Fitting a nanobody to a helical surface of an NYN domain

A surface made mostly of leucine, alanine and proline offers few side chains for hydrogen bonding, so how does a binder get a grip on it? That was the problem posed by a largely helical site, dotted with a few polar residues, on an NYN domain-containing protein from Gordonia phosphorivorans.

Target sequence: MNATISIPSYRDVCAQRRLVLVDIENAARGATTSPDHVQTLRAEISHTLHLGAWDQIIVGCSHYSLLSAKLGWPTARFVVRSGPDGADLALLAELAQIDTSRFAELALVSGDHLFAPAVAAAGIPTTVLSHRTSLSRELRLAANRIRLLSTNHPAAA

Starting nanobody: QVQLQESGGGLVQAGGSLRLSCAASRSISDFVALNWYRQPPGMQRELVATILGETNIFYADSVKGRFTISRDRARNTVYLQMNSLKPEDTGVYYCNAISISRYSPGDSAYWGQGTQVTVSS

Structure prediction before any mutation:
């Protein structure tokens, strides 16, 4: 059941909004068990994407990671799904229900190819932020802009 | 367990039309995304068209205006109507569906075996 939402946003305000979807476990390369780890990822994501007050942020995670993610990123809305690709699927389900035309931009923190059709179908400029080695070809081709997470990666030459 | 089977491919002259079908072994209402990909000869697979949720439809720029994706829930089938075909549309076309699994959390994406489309000049 959809709640009636009266958002006191002027047309100019809606045109400035960005939808930000974060698969926190993709960014972490695994489950998160430490709020400090989540805070570090949040800081990098916030810096790289220049997150601000007009960003609507949805974080996907497994049930295992939920407590650490909420403690590390308390201002985000959370969607939770466990199992393989769980966080990505929870975020994909959210994106499928959202009218993206009400946003000026989409930012996605994930490299998973499952998002390529959704990013393509968003109909608004999209930025994908991912680890270089996790970024699928399909998602790279669907996005308008790519940014890379800055992590200590042994294979970087 | 979901199985997808494409049909409707074949050889057609440029300017012609084909309709691809993708029959699913389960209700297509269970999928959050229904997609067509194609793989041109010697190239990597590329996304052609998507139905995301109920209202979002995407077409690659190269096919926009010529291809139409649709679905028939009663027949559990996804279609790709391809009009004004060009030689560059030649390739193997794959049906793909993404499930927010009511059946298994481990099963997120399903692929058909593909159907060949060849457009002669």
């Amino acid at each position: 059941m959809n709640a009636t939402i009266s958002i006191p946003s002027y047309r100019d305000v809606c045109a400035q909004r960005r939808l930000v979807l974060v698969d926190i476990e993709n960014a972490a390369r695994g489950a998160t068990t430490s709020p400090d780890h989540v805070q570090t990822l949040r800081a990098e994501i916030s810096h790289t994407l220049h997150l601000g007050a007009w960003d609507q942020i949805i974080v996907g995670c497994s049930h295992y990671s939920l407590l650490s993610a909420k403690l590390g990123w308390p201002t985000a809305r959370f969607v939770v799904r466990s199992g393989p690709d769980g966080a990505d699927l929870a975020l994909l389900a959210e994106l499928a229900q959202i009218d993206t035309s009400r946003f000026a931009e989409l930012a996605l923190v994930s490299g998973d190819h499952l998002f390529a059709p959704a990013v393509a179908a968003a109909g608004i400029p999209t930025t994908v932020l991912s680890h270089r080695t996790s970024l699928s070809r399909e998602l790279r081709l669907a996005a308008n802009r790519i940014r890379l997470l800055s992590t200590n990666h042994p294979a970087a030459a | 367990q979901v199985q997808l089977q494409e049909s409707g491919g074949g050889l057609v002259q440029a300017g012609g039309s084909l309709r691809l079908s993708c029959a699913a072994s389960r209700s297509i209402s269970d999928f959050v995304a229904l997609n067509w990909y194609r793989q041109p000869p010697g190239m990597q697979r590329e996304l052609v068209a998507t139905i995301l949720g109920e209202t979002n439809i995407f077409y690659a720029d190269s096919v926009k205006g010529r291809f139409t994706i649709s679905r028939d829930r009663a027949r559990n089938t996804v279609y790709l109507q391809m009009n004004s075909l060009k030689p560059e549309d030649t390739g193997v076309y794959y049906c793909n569906a993404i499930s927010i699994s009511r059946y298994s959390p481990g099963d997120s994406a399903y692929w058909g075996q593909g159907t060949q489309v060849t457009v002669s000049s």

All structures and binding effects here came from computation, not experiment. Residues are numbered sequentially along each chain, not by an antibody scheme. Every mutation was made in the best nanobody so far, the incumbent, and judged against it.

Trial 1 made S108I in CDR3, where serine hydrogen-bonded to target D85 and lay against target L89. Our calculations indicated that this strongly disfavored complex formation. No reliable bound arrangement emerged, perhaps because isoleucine put nonpolar bulk where a hydroxyl had met a carboxylate.

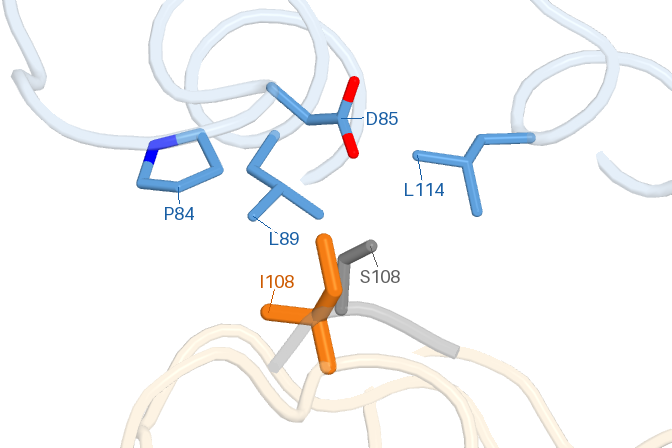
S108I is shown with the old side chain gray, the new one orange, and target P84, D85, L89 and L114 blue. These views use one predicted model apiece and draw its polar contacts as dashes; a bond that most other predictions lack is treated as absent in the text.

In trial 2, I98S replaced a CDR3 isoleucine that rested on target L92 and L114. The prediction was that binding weakened. Serine hardly reached either leucine, suggesting that this spot needed a larger nonpolar side chain.

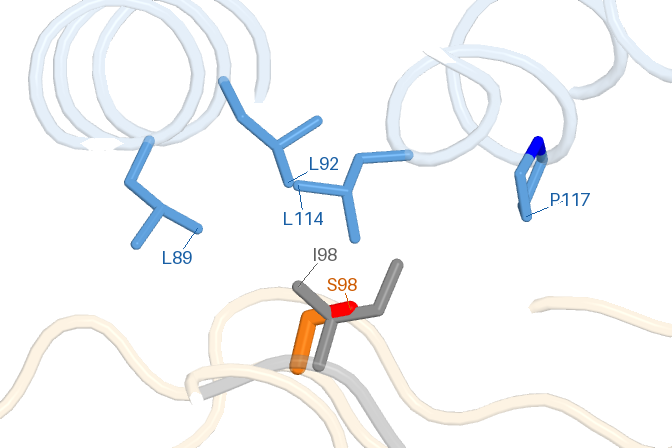
I98S is shown with target L89, L92, L114 and P117.

Trial 3 made F58W in CDR2, where phenylalanine covered target A120 and A121. The takeaway was that predicted binding improved, and this design became the incumbent. Tryptophan kept those contacts and hydrogen-bonded to the backbone of A120. Binder N56 also gained a hydrogen bond to the backbone of target A121, and binder I100 a backbone hydrogen bond to target R81. The indole NH probably helped, since even alanine offers a backbone carbonyl as a partner.

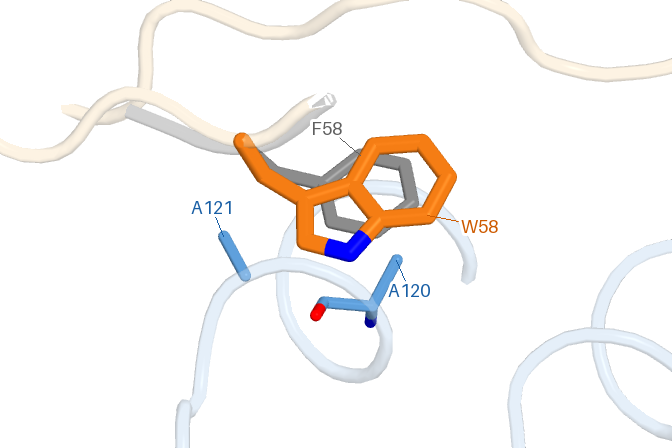
F58W is shown with target A120 and A121.

Trial 4, R102M, changed a CDR3 arginine that sat near another positive charge, target R81. With this mutation, modelled binding stayed about where it was, and arginine was retained. Methionine only grazed R81, so any repulsion it relieved may have been minor.

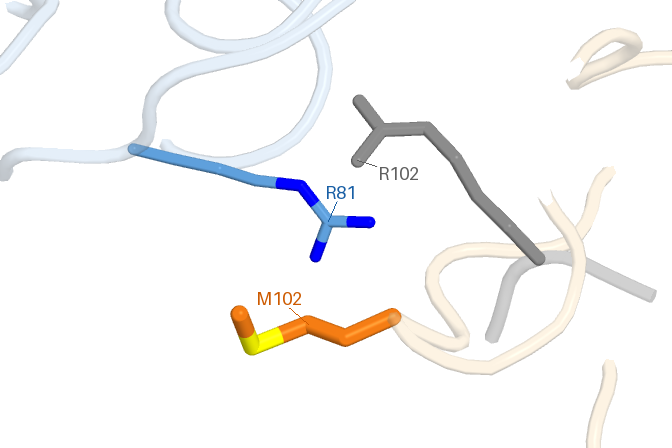
R102M is shown near target R81, with the old binder laid onto the new pose.

Trial 5 made L52Q in CDR2, where leucine lay among target A96, A118 and A121. Predicted affinity was severely compromised. The complex could not be modelled with confidence, plausibly because a polar amide is costly to bury among methyl groups.

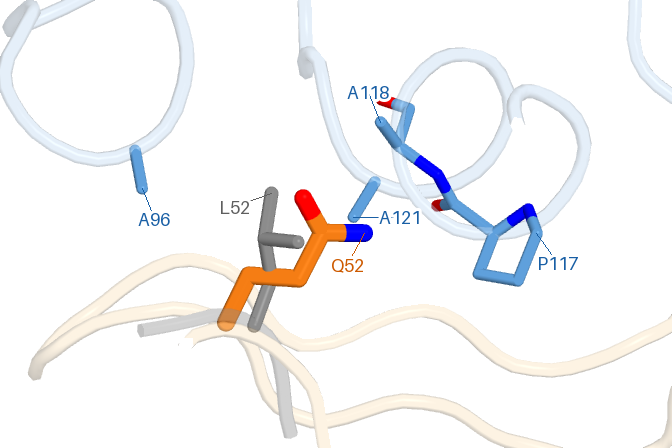
L52Q is shown with target A96, P117, A118 and A121.

In trial 6, A109E lengthened a CDR3 residue that only brushed target L114. Our calculations indicated that this favored complex formation, and it joined F58W in the incumbent. Glutamate lay against target H113 and L114 and hydrogen-bonded to the histidine. These gains apparently outweighed the loss of the hydrogen bonds between binder I100 and target R81 and between binder S108 and target D85.

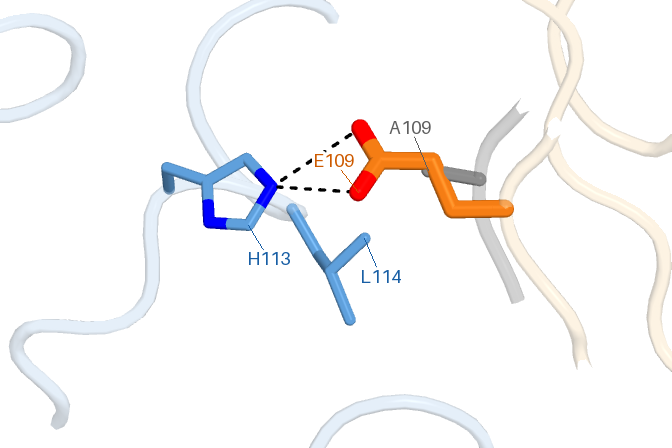
A109E is shown with target H113 and L114.

Trial 7, I100A, shortened a CDR3 side chain that touched target L89 and A93. Binding was expected to be essentially unchanged, so isoleucine stayed. Alanine kept L89, lost A93 and recovered the backbone hydrogen bond to target R81, possibly an even trade.

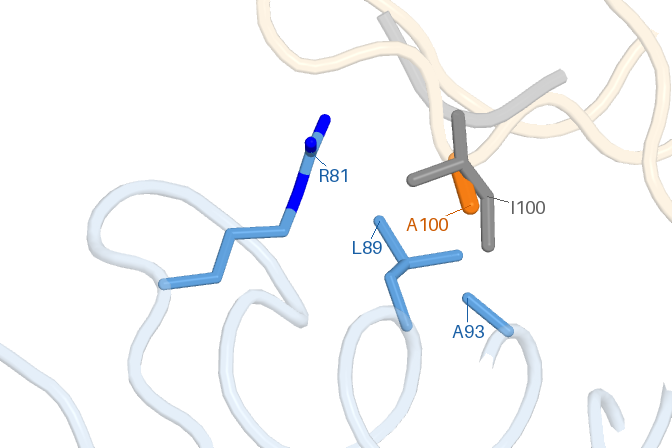
I100A is shown with target R81, L89 and A93.

Trial 8 made L52V, replacing a leucine that now contacted target A96 and A118. The upshot was that predicted binding held steady, and the incumbent stood. Valine additionally touched target P117 and A121, but binder N56 lost its hydrogen bond to A121. A smaller side chain seemed acceptable here if it remained nonpolar.

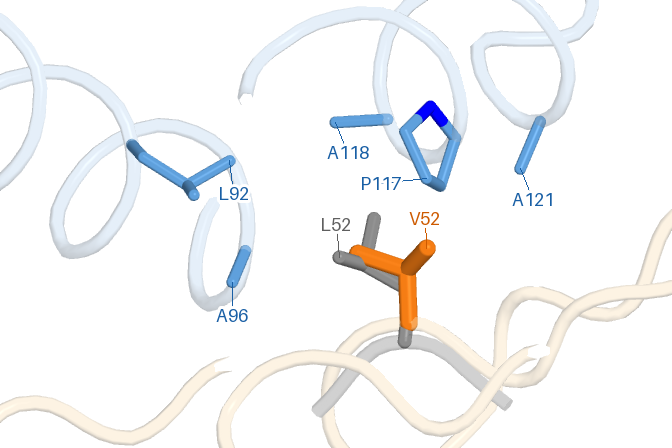
L52V is shown with target L92, A96, P117, A118 and A121.

In trial 9, N35Y replaced a CDR1 asparagine lying against target P117. With this mutation, modelled binding fell sharply. Tyrosine still met the proline, but binder T50 lost it, and framework Q44 and R45 lost packing and a backbone hydrogen bond, respectively, with target R137. Binder L52 now reached target L95, and binder N56 bonded to the backbone of the target's I98. The bulky ring may have tilted the nanobody out of position.

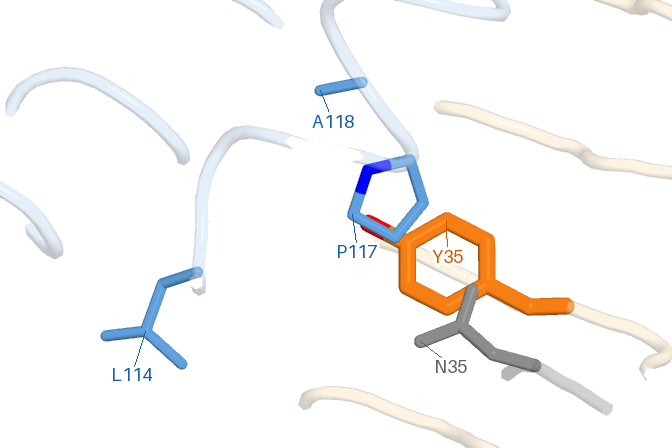
N35Y is shown with target L114, P117 and A118.

Trial 10, L52I, exchanged the leucine on target A96 and A118 for its isomer. Predicted affinity was practically unaltered, and leucine remained. Isoleucine kept both alanines and added target P117, suggesting that branching mattered little here.

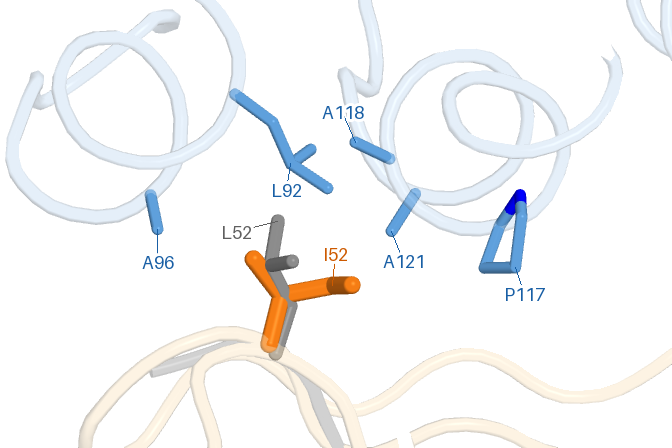
L52I is shown with target L92, A96, P117, A118 and A121.

Trial 11 made T50K in CDR2, where threonine rested on target P117. Our calculations indicated that this heavily disfavored complex formation. No trustworthy binding geometry was found, and a long, charged lysine probably lacked both room and a partner beside the proline.

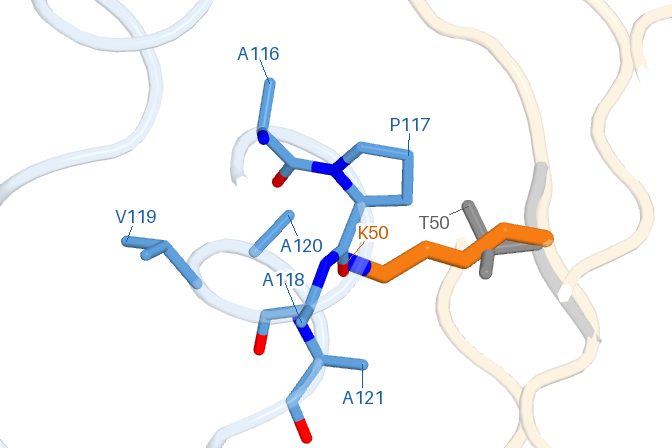
T50K is shown with target residues A116 through A121, with the variant laid onto the earlier design's pose.

Trial 12, T50M, replaced the same threonine at target P117. The prediction was much weaker binding. Methionine contacted target P117 and A118, but binder R45 and N56 lost their hydrogen bonds to target R137 and A121, and binder E109 lost its packing against target H113. Length, even without charge, seemed enough to disturb the interface.

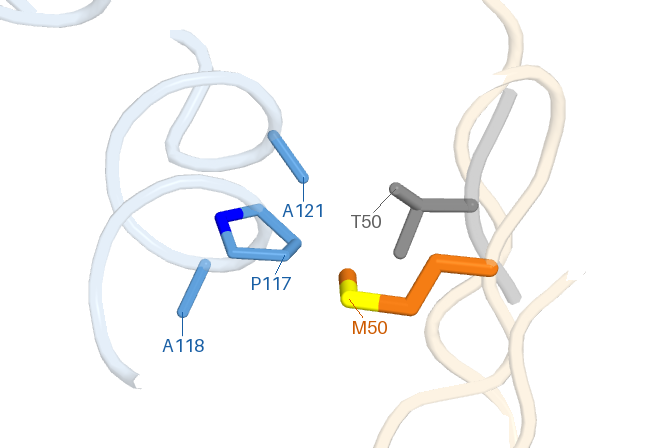
T50M is shown with target P117, A118 and A121.

In trial 13, T50A put a methyl side chain in place of the threonine touching target P117. The takeaway was that computed binding deteriorated. Alanine scarcely reached the proline, although binder L52 picked up contact with it. Taken together, the variants suggested a narrow size window at position 50, with too much bulk costlier than too little.

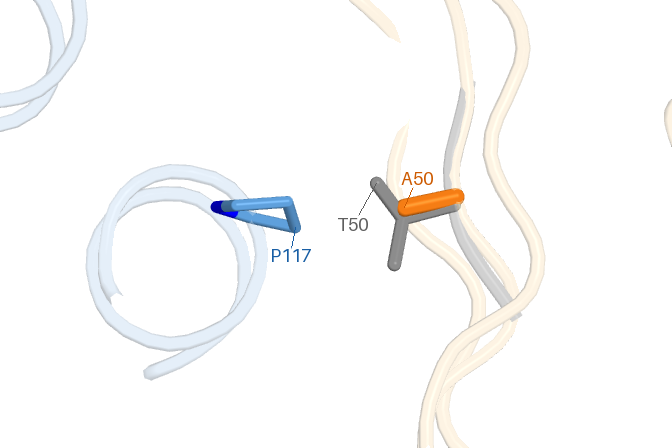
T50A is shown with target P117.

Trial 14 made E109Y, where glutamate hydrogen-bonded to target H113 and lay against it and target L114. With tyrosine there, modelled binding went down. The ring touched both residues but made no hydrogen bond, implying that glutamate's advantage came partly from its polar tip.

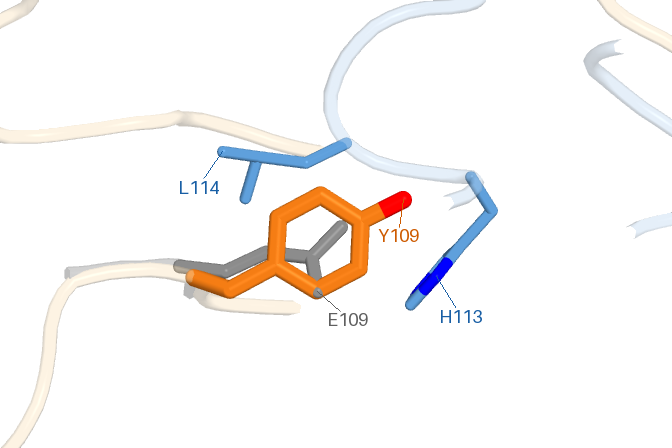
E109Y is shown with target H113 and L114.

Trial 15, L52F, put an aromatic ring where leucine met target A96 and A118. Predicted affinity was improved, and the mutation joined F58W+A109E in the incumbent. Phenylalanine kept the alanines and extended to target L92 and L95. Binder I98 shifted from target L92 to P117, while binder I100 regained its backbone hydrogen bond to target R81 and binder R102 approached that arginine again. Binder L47 left target P117, and binder N56 lost its bond to target A121. The ring's longer nonpolar reach likely explained a gain that valine and isoleucine had not delivered.

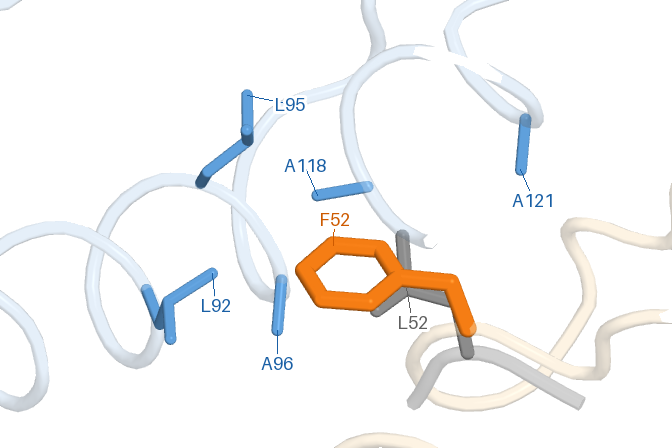
L52F is shown with target L92, L95, A96, A118 and A121.

In trial 16, R102W replaced the arginine that now lay against target R81 despite their shared charge. Our calculations indicated that this was roughly neutral toward complex formation, so it was not kept. Tryptophan found no consistent target contact. As with methionine, the result suggested that this side chain contributed little.

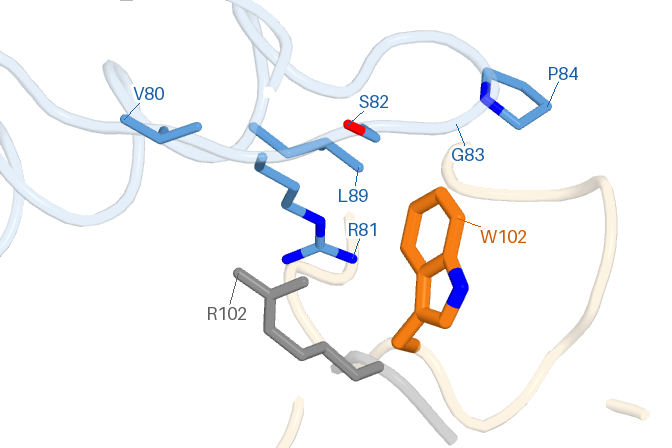
R102W is shown with target residues V80 through P84 and L89.

Trial 17 made A33S in CDR1, where alanine only skimmed target P117. Binding was expected to remain about the same, and alanine stayed. Serine's contact was equally faint, and binder I98 lost touch with the proline. The added hydroxyl apparently found nothing useful on the target.

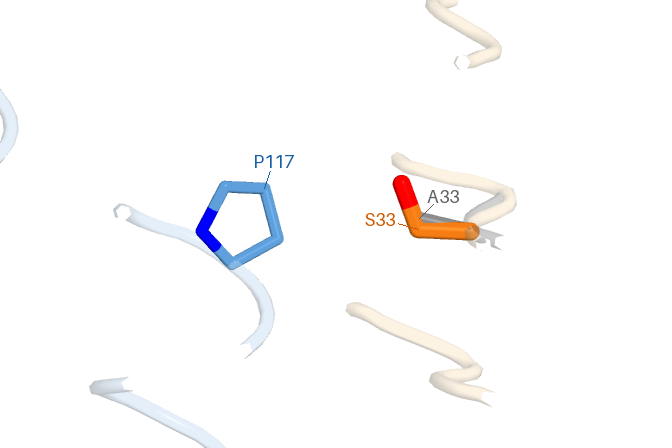
A33S is shown with target P117.

The best design overall was L52F+F58W+A109E, which had a confidently modelled interface and was predicted to bind far better than the starting nanobody.

Final sequence: QVQLQESGGGLVQAGGSLRLSCAASRSISDFVALNWYRQPPGMQRELVATIFGETNIWYADSVKGRFTISRDRARNTVYLQMNSLKPEDTGVYYCNAISISRYSPGDSEYWGQGTQVTVSS

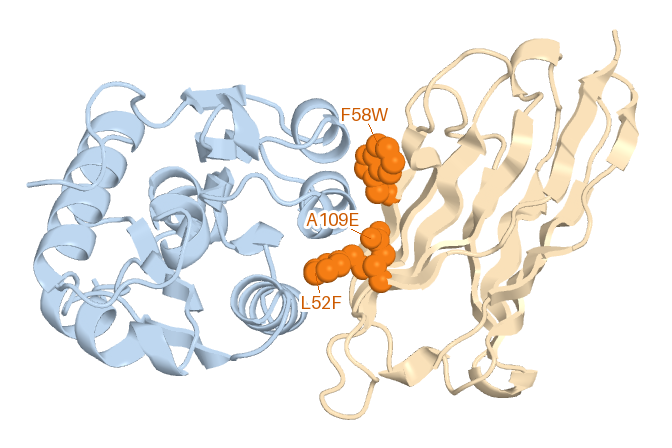
The whole final complex is shown with the target pale blue, the binder pale orange, and the side chains of L52F+F58W+A109E as orange spheres.

For this target, the predictions favored a closely fitted nonpolar core supported by hydrogen bonds. On the binder, position 52 needed a hydrophobic side chain, best of all phenylalanine reaching target L92 and L95, and position 98 preferred isoleucine to a small polar residue. Tryptophan at 58 and glutamate at 109 each combined packing with a hydrogen bond, to the backbone of target A120 and to target H113, respectively. Binder Q44 and R45 held target R137, and binder S101 held target R81, though these positions were never varied.

The predictions also favored keeping binder N35 and T50 against target P117, and binder S108 beside target D85. They argued against a large ring at 35, a longer or shorter side chain at 50, a polar amide at 52 and nonpolar bulk at 108. The substitutions tried at 33, 100 and 102 were tolerated but brought no predicted gain.